Client: What chemical problem does this site pose for a nanobody?

Consultant: The target, a DUF3489 domain-containing protein from Phyllobacteriaceae, offers basic helices, partly hydrophobic strands and acidic loops close together. A binder must accommodate both charges while satisfying the polar groups it buries.

Client: The target sequence is: MQKSTKANVILKKLRMTRGATVAQMMEATDWQSHSVRGFLSAVVRKKLDLNLVSEVGRDGQRRYRILDEDAGGAS

The starting nanobody is: QVQLVESGGGLVQAGGSLRLSCAASGYTSSIHTIGWYRQAPGKERELVAGINWRSGRTYYADSVKGRFTISRDNAKNTVYLQMNSLKPEDTAVYYCAALDLNDVDKRYWGQGTQVTVSS

Modelled complex:
């Protein structure tokens, strides 16, 4: 029942305009950094095929976010 | 292991159009998304538009919505950015970048192509 709760927490953070750092996702889930990165690659990018992007900010920290998608439709 | 080559930049009058191309080669199965970024002198590099390599879903920065269109040709491993209604504020070096499917921190950059919009 609670298996996807931590996943949903990460997804909510990634959909916010500010996005999230790995450290923020670790804090929210109690996951290690490699588990967060594994989730971003295996679930967010591969399984859900979401447009996960990131940028390094002025503070030197990389922030990840999911961008809004227009209906592209190609298969 | 992925190489990106941009083309199509140049000088154009305000209101004009230009189409950029980004040809991907090498280990292209590692690509999740190809995006266009731009950097004007004295400013930070910013995201312009992107396209999911597998699904074709697109995204755009608000400043270019309705004017720019990103598209892909899977047979040629090429992504296009059609830029219409160009403004002097669009002047920048445009880069394409490929975001890695497995390593969310890895990306591959092209060499950049200059776009100059004169008033």
């Amino acid at each position: 029942m609670q298996k996807s709760t931590k996943a949903n927490v990460i997804l909510k953070k990634l959909r916010m305009t500010r996005g999230a750092t790995v450290a923020q996702m670790m804090e929210a889930t109690d996951w290690q950094s490699h588990s967060v990165r594994g989730f971003l690659s295996a679930v967010v990018r591969k399984k859900l095929d979401l447009n996960l992007v990131s940028e390094v900010g002025r503070d030197g920290q990389r922030r990840y976010r999911i961008l809004d998608e227009d209906a592209g439709g190609a298969s | 292991q992925v190489q990106l080559v941009e083309s199509g930049g140049g000088l154009v009058q305000a209101g004009g159009s230009l189409r950029l191309s980004c040809a991907a080669s090498g280990y292209t199965s590692s690509i999740h998304t190809i995006g266009w970024y731009r950097q004007a002198p004295g400013k930070e590099r910013e995201l312009v538009a992107g396209i999911n390599w597998r699904s074709g879903r697109t995204y755009y920065a608000d400043s270019v919505k309705g004017r720019f269109t990103i598209s892909r040709d899977n047979a040629k491993n090429t992504v296009y950015l059609q830029m219409n209604s160009l403004k002097p504020e669009d002047t920048a070096v445009y880069y394409c970048a490929a975001l890695d499917l497995n390593d969310v921190d890895k990306r591959y950059w092209g060499q950049g192509t200059q776009v100059t919009v004169s008033s």

How should I read your answers?

Consultant: Every structure and binding effect here is computed, not measured. Numbering is sequential along each chain, without an antibody scheme. Changes are always in the binder, and each design is compared with the reference, the best so far.

Client: What about valine in place of Gly56 in CDR2, with isoleucine in place of Val104 in CDR3?

Consultant: It ranks lower. Gly56 has no lasting contact, while Val104 nestles among target Leu40, Ser41, Arg45, Leu52 and Tyr64. Extra bulk might crowd either position, but no reliable pose emerges to tell us.

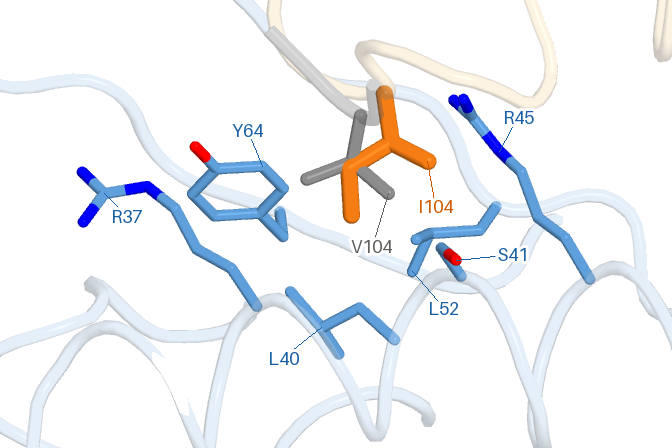
Isoleucine in place of Val104, overlaid on the earlier pose near target Leu40, Leu52 and Tyr64, with the old side chain gray, the new orange and target residues blue. Only one of the repeated predictions is pictured each time, with dashes for its possible hydrogen bonds; a bond that most other predictions lack is treated as absent in the text.

Client: And aspartate in place of His32 in CDR1, with arginine in place of Asn52 in CDR2?

Consultant: Predicted affinity increases, making this the reference. Both old residues hydrogen-bond to target Asp49. Now Asp32 forms a salt bridge with target Arg45, while Arg52 forms one with Asp49 and takes over the histidine's bonds to the target backbone. Complementary charges plausibly help, though Arg52 also approaches the like-charged Arg45.

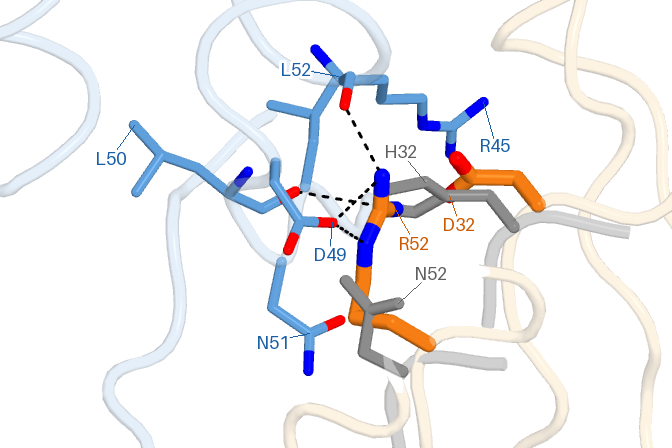
Arginine in place of Asn52 and aspartate in place of His32, near target Arg45, Asp49 and Asn51.

Client: Leucine in place of Arg52, and tyrosine in place of Val104?

Consultant: The calculation strongly disfavors them, and leaves the pose uncertain. Leucine cannot reproduce arginine's polar bonds, and tyrosine may be too large for valine's niche.

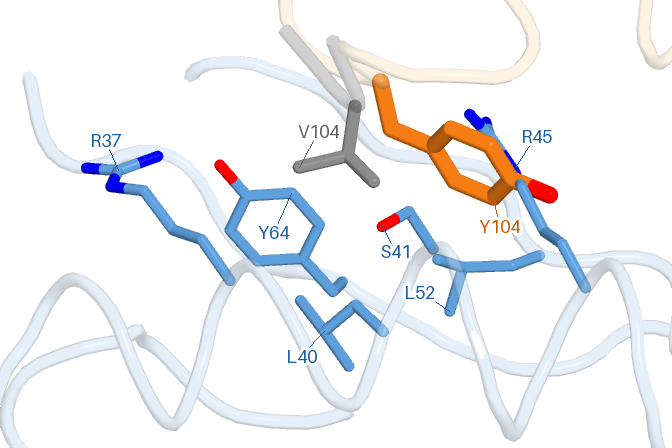
Tyrosine in place of Val104, overlaid on the earlier pose near target Leu40, Ser41 and Tyr64.

Client: Alanine in place of Asp32, with arginine in place of Tyr59 in CDR2?

Consultant: That ranks far lower, with no dependable pose. Alanine cannot pair with target Arg45, and arginine puts a charge where a ring lay against target Leu67. Either could matter.

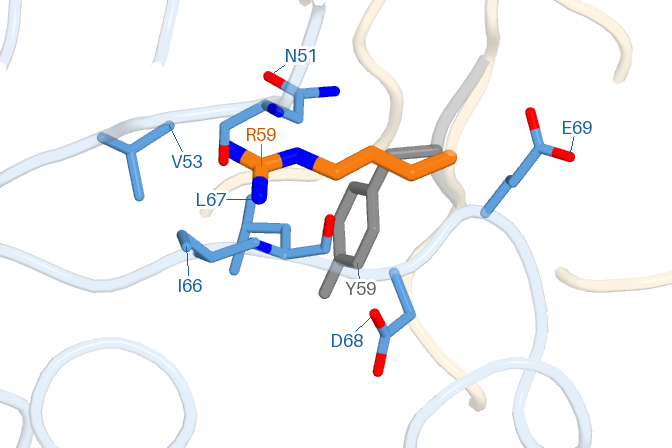
Arginine in place of Tyr59, overlaid on the earlier pose near target Val53, Leu67 and Asp68.

Client: Within CDR3, glutamate in place of Leu99 and glutamine in place of Arg107?

Consultant: These are predicted to be helpful, and the reference adopts both. Glu99 keeps leucine's contact with target Val53, adding a salt bridge to Arg45 and a bond to the Ser54 backbone. Gln107 hydrogen-bonds to target Arg62, where arginine put like charges together. Both appear to suit this basic patch.

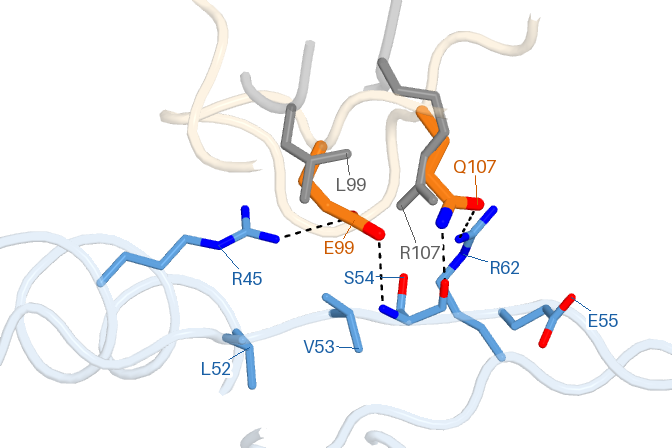
Glutamine in place of Arg107 and glutamate in place of Leu99, near target Arg45, Ser54 and Arg62.

Client: Serine in place of Thr33 in CDR1, and phenylalanine in place of Leu101 in CDR3?

Consultant: The design ranks higher and becomes the reference. Position 33 still bonds to target Asn51, and position 101 still rests on Lys46, so these contacts don't explain it. Nearby, binder Val104 gains contact with target Leu52 and the Ser54 region of the strand.

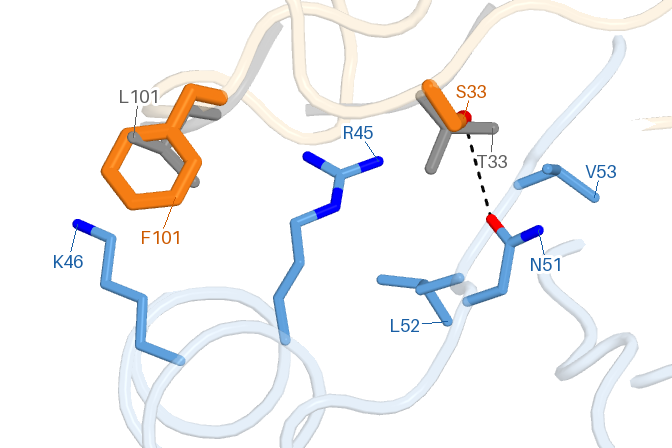
Serine in place of Thr33 and phenylalanine in place of Leu101, near target Lys46 and Asn51.

Client: Tyrosine in place of Asp32, with histidine in place of Arg52?

Consultant: They are predicted to be harmless, ranking about level, so the reference stays. The salt bridges to target Arg45 and Asp49 go, but Tyr32 lies against Arg45 and bonds to its backbone and Leu50's, while His52 hydrogen-bonds to Asp49. These contacts may compensate.

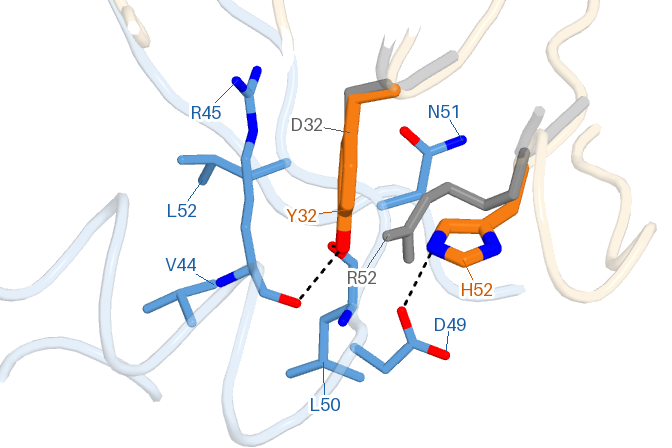
Tyrosine in place of Asp32 and histidine in place of Arg52, near target Arg45, Asp49 and Leu50.

Client: In CDR2, phenylalanine in place of Arg57 and aspartate in place of Tyr59?

Consultant: Predicted affinity decreases sharply, and no trustworthy pose remains. Arg57 pairs with target Asp49 and Asp68; Tyr59 touches Leu67 and bonds to Arg65. Removing a positive charge and adding a negative one probably suits this acidic loop poorly.

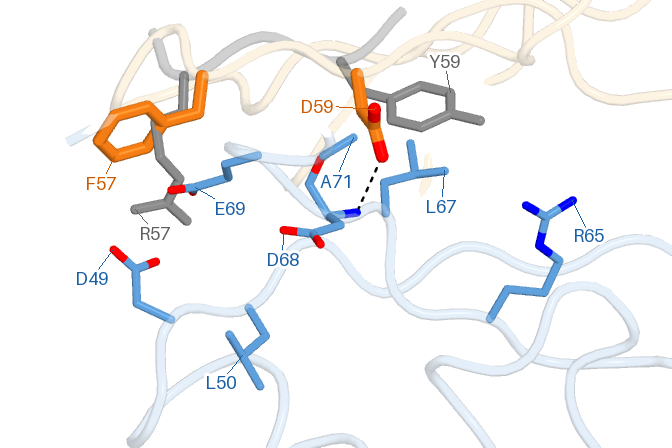
Aspartate in place of Tyr59 and phenylalanine in place of Arg57, overlaid near target Asp49, Leu67 and Asp68.

Client: Tryptophan in place of Arg57, plus valine in place of Asp105 in CDR3?

Consultant: This ranks much lower. Tryptophan lies against target Glu69 and Gly73, without arginine's salt bridges. Valine gives up aspartate's bridge to target Arg37 and hydrogen bond to Tyr64, scarcely reaching either. Losing charge pairs in both places is the likely cost.

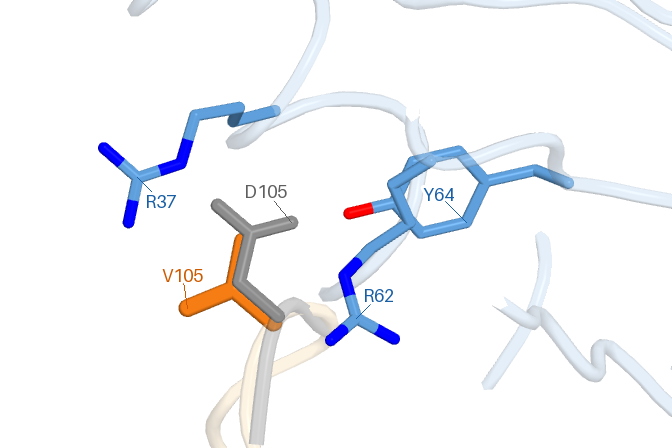
Valine in place of Asp105, near target Arg37, Arg62 and Tyr64.

Client: Asparagine in place of Ser33, and asparagine in place of Arg52?

Consultant: The calculation disfavors that. Asn33 bonds to the target's Leu52 backbone instead of Asn51. Asn52 bonds to target Asn51 but lets go of Asp49, which both arginine and histidine engage; that may be the loss.

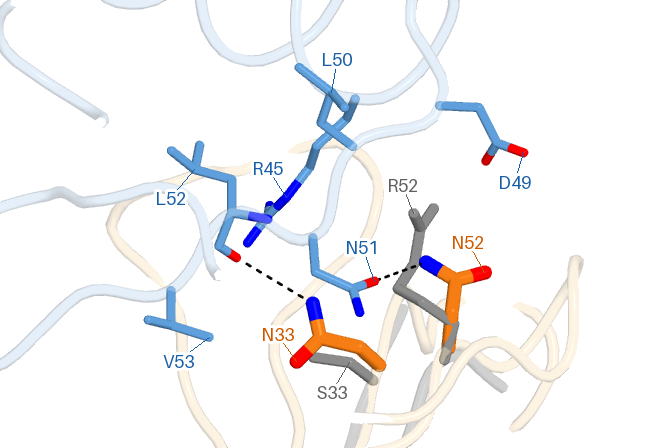
Asparagine in place of both Arg52 and Ser33, near target Asp49, Asn51 and Leu52.

Client: Glycine in place of Ser33, with proline in place of Arg54 in CDR2?

Consultant: They are predicted to be very harmful. The serine's bond to target Asn51 and the arginine's bridge to Asp49 vanish, and neither newcomer holds a contact. Both could also alter loop shape.

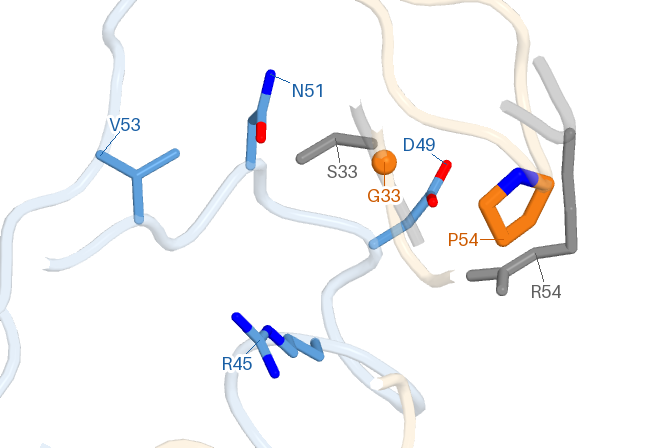
Glycine in place of Ser33 and proline in place of Arg54, near target Asp49 and Asn51.

Client: Phenylalanine in place of Tyr59, and isoleucine in place of Asp105?

Consultant: Predicted affinity decreases. Phenylalanine keeps contact with target Leu67 but lacks the hydroxyl that bonded to Arg65. Isoleucine hardly meets target Arg37, Arg62 or Tyr64, suggesting again that hydrocarbon is a poor substitute for carboxylate there.

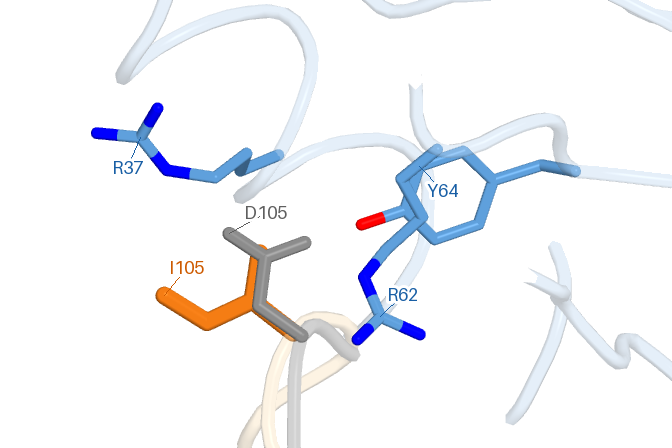
Isoleucine in place of Asp105, near target Arg37, Arg62 and Tyr64.

Client: Arginine in place of Tyr59, now with serine in place of Asn102 in CDR3?

Consultant: It ranks far lower. Arg59 touches target Leu67 and bonds to the Asp68 backbone, but loses Arg65 and makes no salt bridge. The shorter Ser102 drops asparagine's bond to target Lys46. The blame cannot be divided between them.

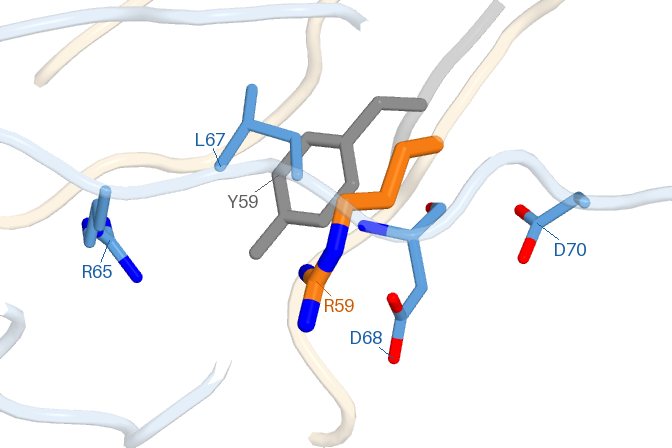
Arginine in place of Tyr59, near target Arg65, Leu67 and Asp68.

Client: Threonine in place of Ser33, and leucine in place of Tyr59?

Consultant: These are disfavored by the calculation. Thr33 touches target Asn51 without serine's hydrogen bond, although threonine made that bond earlier. Leu59 meets target Leu67 and Glu69 but cannot bond to Arg65, so hydrophobic contact alone may not replace tyrosine.

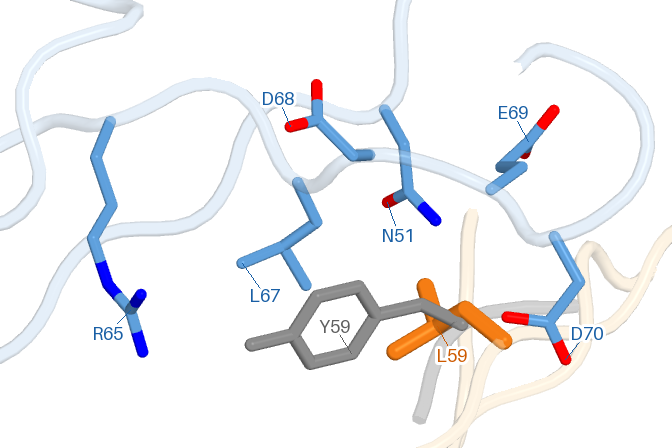
Leucine in place of Tyr59, near target Arg65, Leu67 and Glu69.

Client: Tyrosine in place of Asp32, with alanine in place of Phe101?

Consultant: The pair is favored by the calculation and becomes the reference. Tyr32 stays against target Arg45, trading the salt bridge for a bond to the Leu50 backbone. Ala101 gives up phenylalanine's contact with target Lys46. Meanwhile binder Arg52 and Arg57 gain bridges to target Glu69, and Thr58 pairs backbones with Asp70, so a shifted fit may contribute.

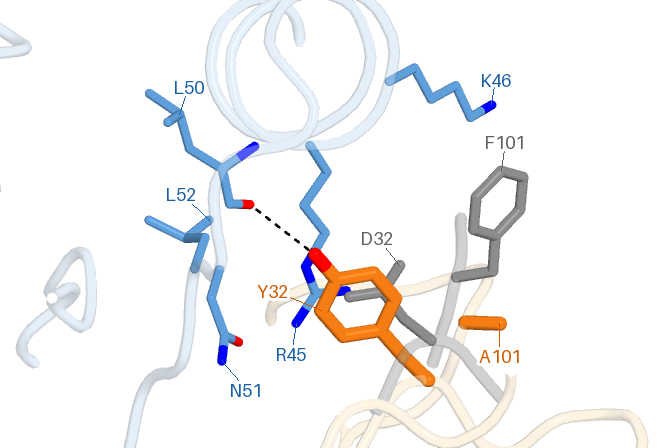
Tyrosine in place of Asp32 and alanine in place of Phe101, near target Arg45, Lys46 and Leu50.

Client: Aspartate in place of Glu99, and glycine in place of Asp105?

Consultant: That design ranks lower. Asp99 keeps the bridge to target Arg45 but seems too short to reach Val53 and Ser54. Gly105 retains only a backbone bond to target Arg62, losing the bridges to Arg37 and Arg62 and the bond to Tyr64.

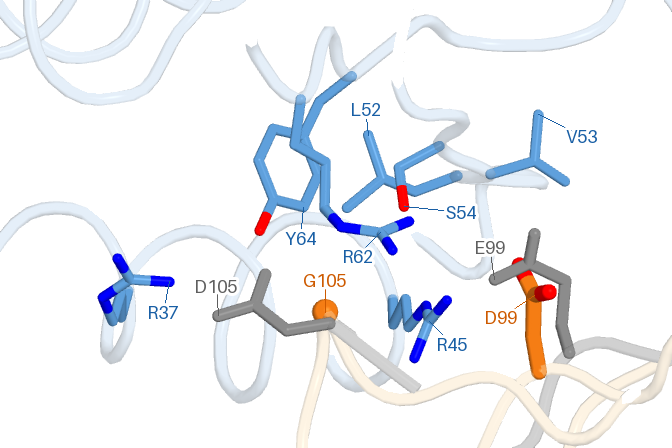
Glycine in place of Asp105 and aspartate in place of Glu99, near target Arg37, Arg45 and Arg62.

Client: Arginine in place of Glu99, with valine in place of Asp100 in CDR3?

Consultant: Predicted affinity decreases greatly. Arg99 still touches target Val53 but loses the links to Arg45 and Ser54. Val100 preserves the backbone bond to target Arg45. The charge reversal is the likelier culprit, though it isn't isolated.

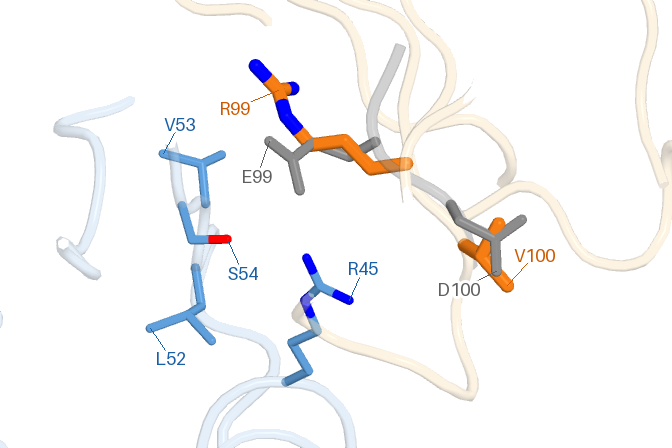
Arginine in place of Glu99 and valine in place of Asp100, near target Arg45, Val53 and Ser54.

Client: Leucine in place of Tyr32, and phenylalanine in place of Thr58 in CDR2?

Consultant: They are predicted to be harmful. Leu32 still leans on target Arg45 but loses the bond to the Leu50 backbone. Phe58 keeps the backbone pairing with target Asp70 and adds contact with Ala71 and Gly72, apparently without compensating.

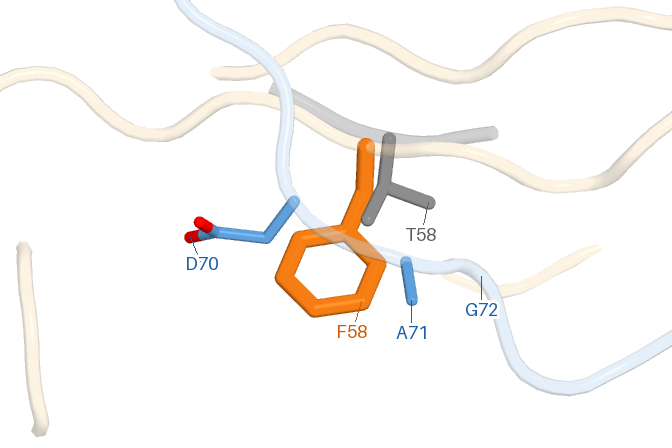
Phenylalanine in place of Thr58, near target Asp70, Ala71 and Gly72.

Client: Which design comes out best overall?

Consultant: The one carrying Tyr32, Ser33, Arg52, Glu99, Ala101 and Gln107. It ranks far higher than the start, with a confidently modelled interface.

Its sequence is: QVQLVESGGGLVQAGGSLRLSCAASGYTSSIYSIGWYRQAPGKERELVAGIRWRSGRTYYADSVKGRFTISRDNAKNTVYLQMNSLKPEDTAVYYCAAEDANDVDKQYWGQGTQVTVSS

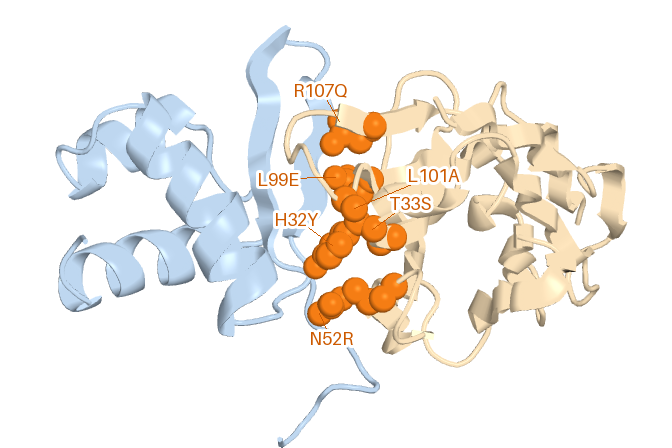
The final complex, with the target pale blue, the binder pale orange and side chains that differ from the start as orange spheres.

Client: So what does this target want?

Consultant: The predictions favor charges matched to each patch, though paired changes make individual credit uncertain. On the basic side, they favor binder Glu99 reaching target Arg45 and Ser54, Asp105 meeting Arg37, Arg62 and Tyr64, and neutral Gln107 beside Arg62. At the acidic loops, they favor binder Arg52 and Arg57 facing Asp49 and Glu69.

They also favor a compact Val104 against target Leu52 and Tyr64, Tyr59 on Leu67, and a position 32 that both touches Arg45 and makes a polar bond, as tyrosine does. Position 101 can be small. They argue against enlarging Val104, reversing the charge at 99, replacing Tyr59, or trading the charged residues at 52, 54, 57 and 105 for nonpolar ones.